Engineer: What is the target?

Analyst: It is a peptide-methionine (R)-S-oxide reductase from Bacteroidota, possibly just one domain of the protein. The site is a patch of strands and neighboring loops.

Engineer: The target sequence is: MKFIAMLLALSSLQMCSQVKQPTNSQKMENSTAKNNPYYSRTDRTKLNVPNTEWKKILSPEVYAIAREADTERPFTGKYNEFDELGEYYCTVCGNHLFRSDSKFSSTCGWPSFFEADKEGVAYHRDSSHGMERIEVVCKRCDSHLGHVFNDGPPPTGMRYCMNSVSLDFVGDSEK

The starting design, a 67-residue minibinder, is: QRKERAREIIKKLKENPSLIPLVKMIFGIEGPAEIAKLSDSEFLDKAIEALVENPELLELAEGVVSQ

Co-folded model of the target and the binder:
Amino acid sequence: MKFIAMLLALSSLQMCSQVKQPTNSQKMENSTAKNNPYYSRTDRTKLNVPNTEWKKILSPEVYAIAREADTERPFTGKYNEFDELGEYYCTVCGNHLFRSDSKFSSTCGWPSFFEADKEGVAYHRDSSHGMERIEVVCKRCDSHLGHVFNDGPPPTGMRYCMNSVSLDFVGDSEK
Amino acid sequence: QRKERAREIIKKLKENPSLIPLVKMIFGIEGPAEIAKLSDSEFLDKAIEALVENPELLELAEGVVSQ
């Protein structure tokens, strides 16, 4: 039971207002900053932190996907069917990547966007697995986010197919 | 210098046409997107000017063809 689910359970017993604690919808997140000194939603300065350091800071799942370019299993990601309004930041470093307004439903099994923050992402050729694709990485920390394709909807025609594990959402009601 | 770099990109695309769709994607991202919709032959003819005039586009396209 995650902390918010525990708050819901605790709310049935301690509710009374004594549960002041942050919920997933309440912004917080100084807890991310406490465990990761490089995380910042306002400082976009390029990071050059080695993977040996990231391995100490990031959970194994985040590390495998963001730093070793593993891919989360389709249809399992937190943001795959997620439609709340807000902003998406890099899980690793906090750099801004996408707005919810560009998010759309696709059948690929991963969250999809038709437009990225131009200052948030960078692109590399990816020839792995016998395919030619364009990898999308975080421009600040070089973490793997996913891939982009040209089969997306108007206005851009692009489909940024992203791993939910690489994204950190902040809702508009929490700003 | 930029013109020579742009010509080298076009040369590499002619040598490896499987990369043309990837570079067209770069044009769709960084612009001008309308050139990306042309046939491969017309795209290759028109891409040099766009590459010379847009350093970010040039750098991205170089990255794709250089691997």

How do they meet?

Analyst: Every structure and outcome here comes from computer models of the pair, and none is measured. The binder's second and fifth helices face the target's strand residues Tyr123, Arg125, Arg133, Ile134 and Phe149, and its loop residues Glu132, Asn150 and Met158. Each round is compared with the parent sequence, the best design so far.

Engineer: The first swap is valine 64 to isoleucine, in the binder's fifth helix. Val64 rests against the target's Arg125 and forms a backbone hydrogen bond with it.

Analyst: That is predicted to be neutral, so the parent stays. Ile64 still touches Arg125 without the hydrogen bond, while the binder's Ile26 picks up the target's Ile134. These changes may offset each other.

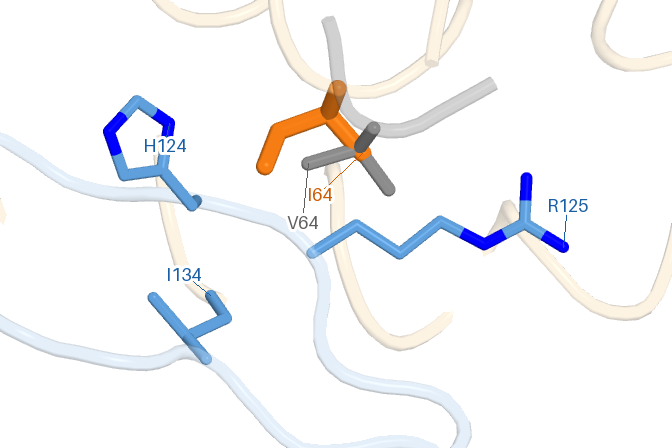
Valine 64 to isoleucine near the target's His124, Arg125 and Ile134, with the old side chain gray, the new one orange and target residues blue. Dashes in these pictures mark polar contacts in a single prediction; some don't hold up in repeat predictions, and the text doesn't count them.

Engineer: What about leucine 22 to tyrosine with glutamine 67 to threonine? Leu22, in the second helix, nestles against the target's Arg125, Glu132, Arg133 and Ile134. Gln67, at the binder's tip, leans on Arg125.

Analyst: The pair ranks worse and is dropped. Tyr22 hydrogen-bonds to Glu132 but leaves Arg125, which Thr67 only grazes. The binder's Ile26 reaches the target's Tyr123, and its Glu56 comes near the target's like-charged Glu119. Lost packing or repulsion could be responsible, and neither swap can be singled out.

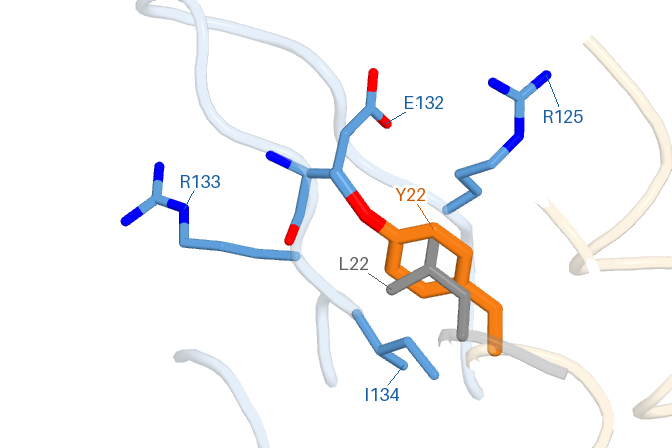
Leucine 22 to tyrosine, with the target's Arg125, Glu132, Arg133 and Ile134.

Engineer: Take that same leucine 22 to methionine, plus glutamate 56 to histidine. Glu56, in the fifth helix, just brushes the target's Lys118.

Analyst: This is a predicted loss, and the parent stands. The model finds no reliable placement for the binder, so there are no contacts to interpret. Methionine is more flexible than leucine and histidine removes a negative charge; either might matter.

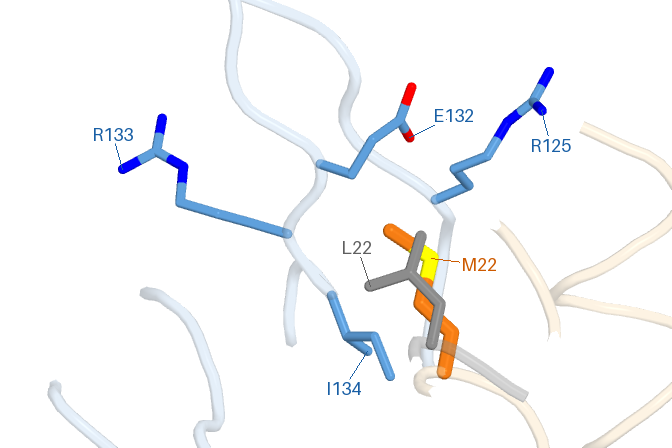
Leucine 22 to methionine, with the target's Arg125, Glu132, Arg133 and Ile134.

Engineer: Suppose we combine leucine 60 to lysine with valine 64 to isoleucine. Leu60, in the fifth helix, lies against the target's Tyr123, and Val64 against Arg125.

Analyst: That variant is far less likely to bind, by the model, and is discarded. Its position on the target is uncertain. Since Ile64 alone makes little difference, suspicion falls on the lysine.

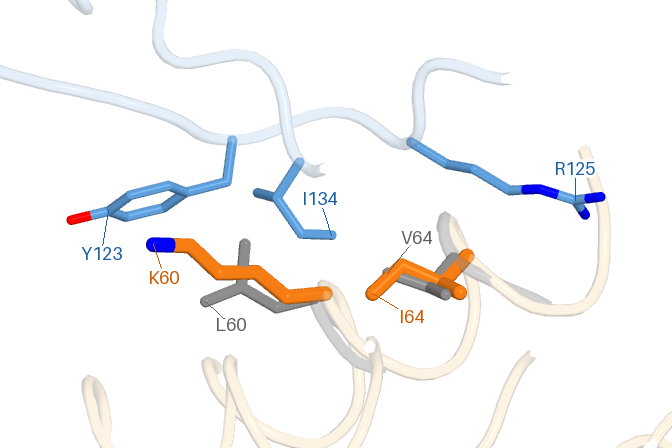
Valine 64 to isoleucine and leucine 60 to lysine, laid onto the parent's pose, with the target's Tyr123, Arg125 and Ile134.

Engineer: And leucine 60 to lysine alone, at that Tyr123 contact?

Analyst: It is predicted to destabilize the complex severely, again with no dependable pose, so Leu60 stays. Lysine is enough to cause the loss. A positive charge may be unwelcome on a face of the target that already carries Lys118 and Arg125.

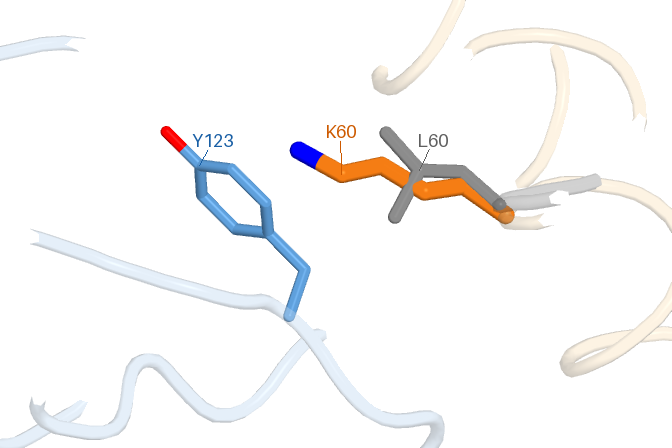
Leucine 60 to lysine, laid onto the parent's pose, with the target's Tyr123.

Engineer: How about leucine 22 to glutamine alone, where the leucine meets the target's Arg125, Glu132, Arg133 and Ile134?

Analyst: The predicted loss is large, and the swap is rejected. No convincing arrangement emerges. Glutamine is similar in size but polar, so it probably cannot replace leucine's snug hydrophobic fit against Ile134 and the carbon stems of the charged residues.

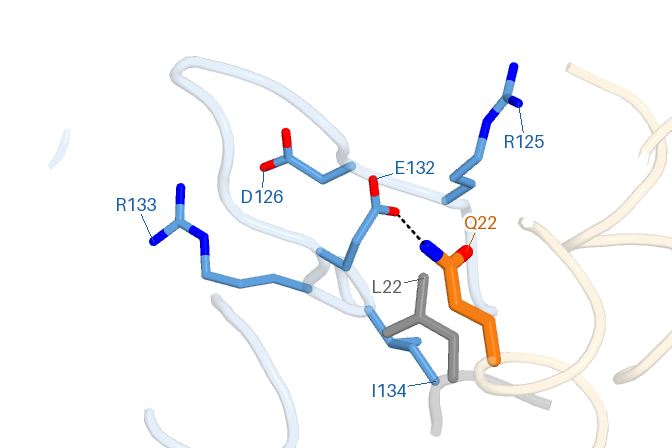
Leucine 22 to glutamine, with the target's Arg125, Asp126, Glu132, Arg133 and Ile134.

Engineer: Next is isoleucine 35 to leucine, in the binder's third helix. Ile35 has no consistent contact with the target.

Analyst: It ranks about the same, leaving the parent unchanged. Leu35 makes no lasting contact either, as might be expected of a conservative swap away from the interface.

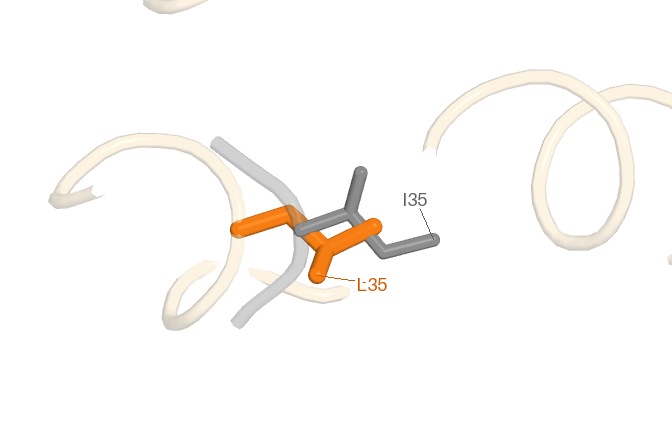
Isoleucine 35 to leucine, with no target residue close enough to be drawn.

Engineer: What happens with isoleucine 29 to proline? Ile29, in the second helix, touches the target's Tyr123 and Met158.

Analyst: Proline is predicted to be strongly deleterious and is not kept. The model cannot dock this binder with confidence. Proline lacks the backbone hydrogen that helices rely on and has less reach, so it may disturb both the helix and its packing.

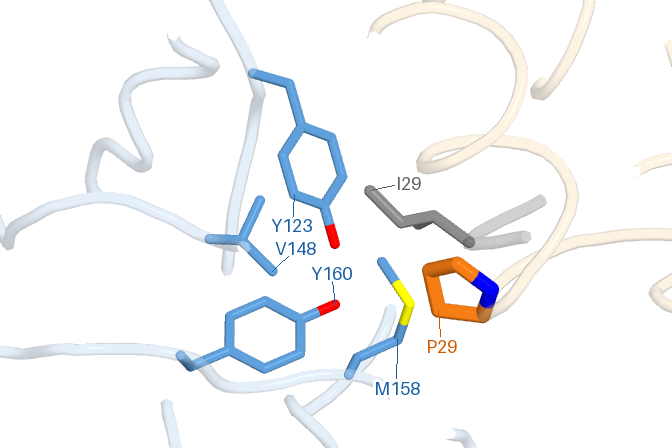
Isoleucine 29 to proline, with the target's Tyr123, Val148, Met158 and Tyr160.

Engineer: Consider that isoleucine 29 to tryptophan, together with leucine 19 to tyrosine. Leu19, earlier in the same helix, lies on the target's Arg125.

Analyst: The combination ranks worse, so the parent remains. The binder adopts a different pose: Trp29 meets the target's Lys118 and Tyr123 and leaves Met158, while Tyr19 leaves Arg125 and only skims Asn150. Perhaps the original fit cannot accommodate one of these rings, though the round cannot say which.

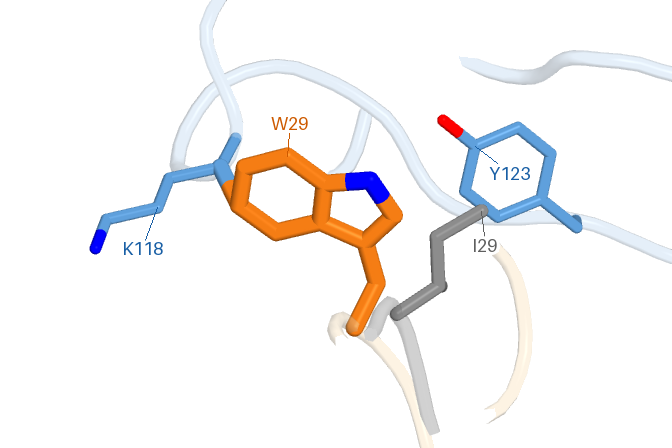
Isoleucine 29 to tryptophan, with the old binder laid onto the new pose and the target's Lys118 and Tyr123 drawn.

Engineer: Now leucine 60 to aspartate, again changing the residue against the target's Tyr123.

Analyst: This is predicted to stabilize the complex and becomes the parent sequence. Asp60 still rests on Tyr123. In the second helix, Met25 gains the target's Val148 and Ile26 gains Tyr123 and Ile134, while Leu22 lets go of Arg133. Given the lysine result, negative charge may suit this area, although Asp60 shows no salt bridge. The closer seating of the second helix may also contribute.

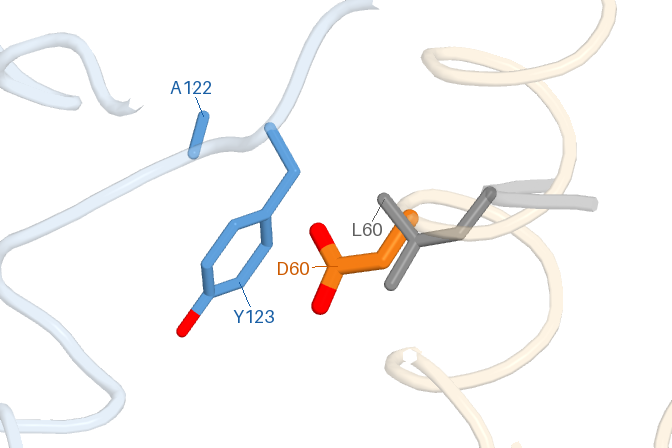
Leucine 60 to aspartate, with the target's Ala122 and Tyr123.

Engineer: On that parent, what of asparagine 16 to glutamine with glycine 63 to tryptophan? Asn16, in a loop, hardly reaches the target's Arg125. Gly63, in the fifth helix, hydrogen-bonds to Arg125, backbone to backbone.

Analyst: They rank far worse and are set aside. Gln16 remains marginal, while Trp63 presses on the target's His124 and the hydrogen bond disappears. So bulky a ring may crowd the strand, but its effect is not separated from that of Gln16.

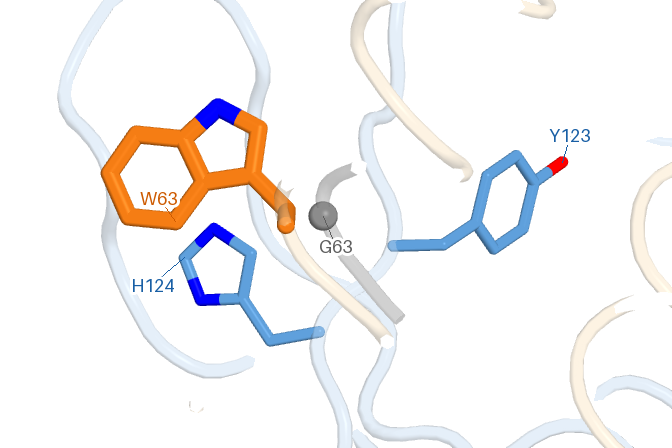
Glycine 63 to tryptophan, with the target's Tyr123 and His124.

Engineer: Take leucine 22 to glutamate and valine 65 to glutamate. Leu22 now contacts the target's Arg125, Glu132 and Ile134, and Val65, in the fifth helix, lightly touches Arg125.

Analyst: The model makes binding much less likely, so neither is carried forward. There is no trustworthy pose. Glu22 would bring charge into a hydrophobic contact beside the negative Glu132, an explanation consistent with the glutamine result, though Glu65 may share the blame.

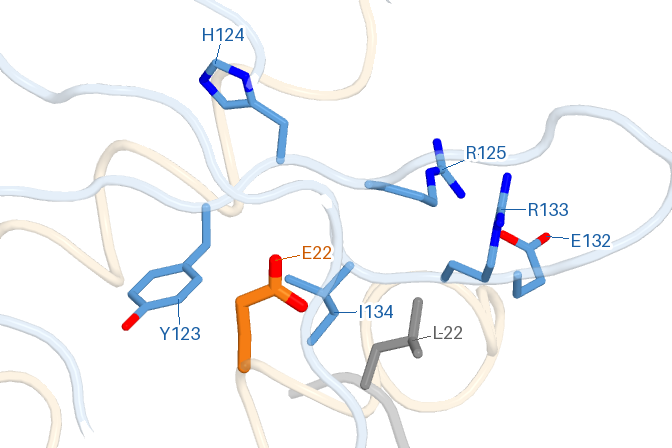
Leucine 22 to glutamate, laid onto the parent's pose, with the target's Tyr123, His124, Arg125, Glu132, Arg133 and Ile134.

Engineer: What about glycine 63 to asparagine alone, where the glycine has that backbone bond to the target's Arg125?

Analyst: It is a predicted gain, and Asn63 joins Asp60 in the parent. Like tryptophan, it contacts His124 and gives up the backbone bond, so that bond appears dispensable. A modest side chain may fill the space beside His124 without crowding it.

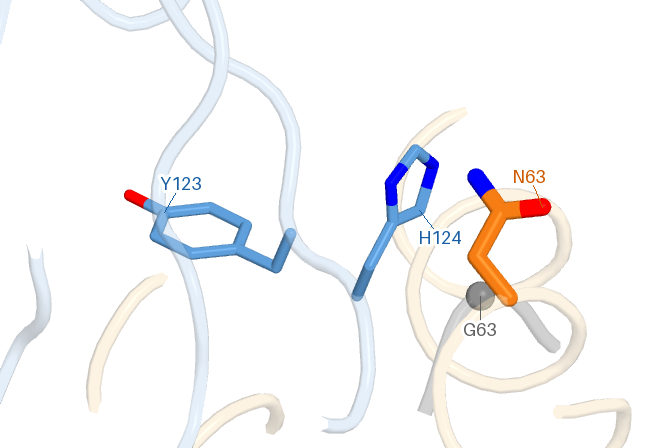
Glycine 63 to asparagine, with the target's Tyr123 and His124.

Engineer: And glutamine 67 to glutamate? In this parent, Gln67 makes only slight contact with the target's Arg125.

Analyst: The predicted effect is neutral, and Gln67 is retained. Glu67 forms a backbone hydrogen bond with Arg125, but a bond at an exposed, probably mobile chain end may be worth little.

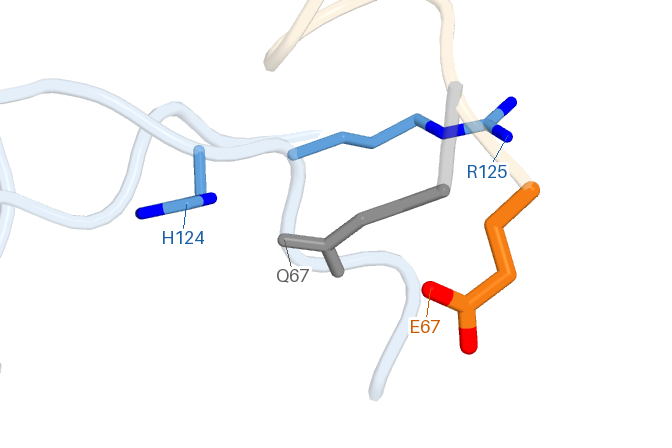
Glutamine 67 to glutamate, with the target's His124 and Arg125.

Engineer: How do leucine 19 to tryptophan and glycine 28 to glutamate fare? Both are in the second helix, with Leu19 on the target's Arg125 and Gly28 scarcely touching Met158.

Analyst: Together they are predicted to be beneficial, and both are kept. Trp19 holds the Arg125 contact and adds a hydrogen bond to the target's Glu132, while Glu28 lies against Met158. Tryptophan offers arginine a broad ring, and glutamate favors helices more than glycine does. Either or both could explain the gain.

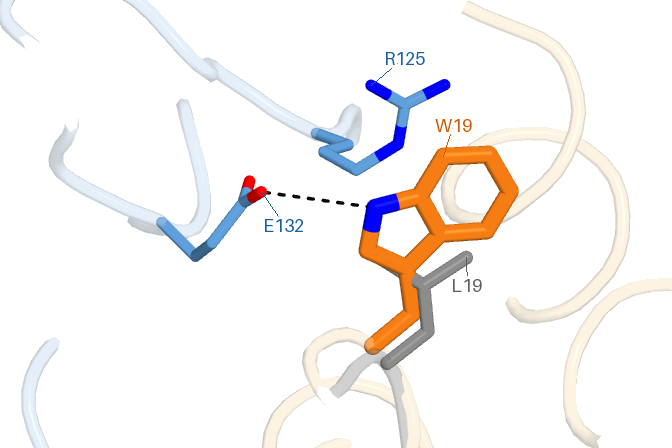
Leucine 19 to tryptophan, with the target's Arg125 and Glu132.

Engineer: Which design is best overall?

Analyst: The one carrying Trp19, Glu28, Asp60 and Asn63. It ranks far better than the start, and its interface is modeled with confidence.

Its sequence is: QRKERAREIIKKLKENPSWIPLVKMIFEIEGPAEIAKLSDSEFLDKAIEALVENPELLEDAENVVSQ

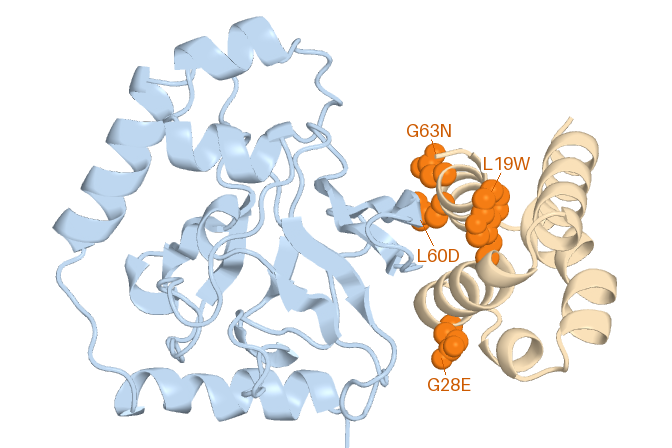
The whole final complex, with the target pale blue, the binder pale orange and side chains that differ from the start as orange spheres.

Engineer: So what does this target want from a binder?

Analyst: The predictions favor a hydrophobic face on the binder's second helix. Leu22 covers the target's Arg125 and the stretch from Glu132 to Ile134. Met25 meets Ile134, Val148, Phe149 and Asn150, Ile26 meets Tyr123 and Ile134, and Ile29 bridges Tyr123 and Met158. Flanking them, Trp19 and Glu28 are favored as a pair.

On the fifth helix, they favor small polar side chains, with negative Asp60 against Tyr123 and neutral Asn63 against His124. Valine or isoleucine serves at 64, beside Arg125, and the binder's Glu56 forms a salt bridge with the target's Lys139.

They argue against lysine at binder position 60, proline at 29 and any departure from leucine tried at 22, most clearly glutamine. Tryptophan at 29 or 63 is also suspect, though each appears only alongside another swap.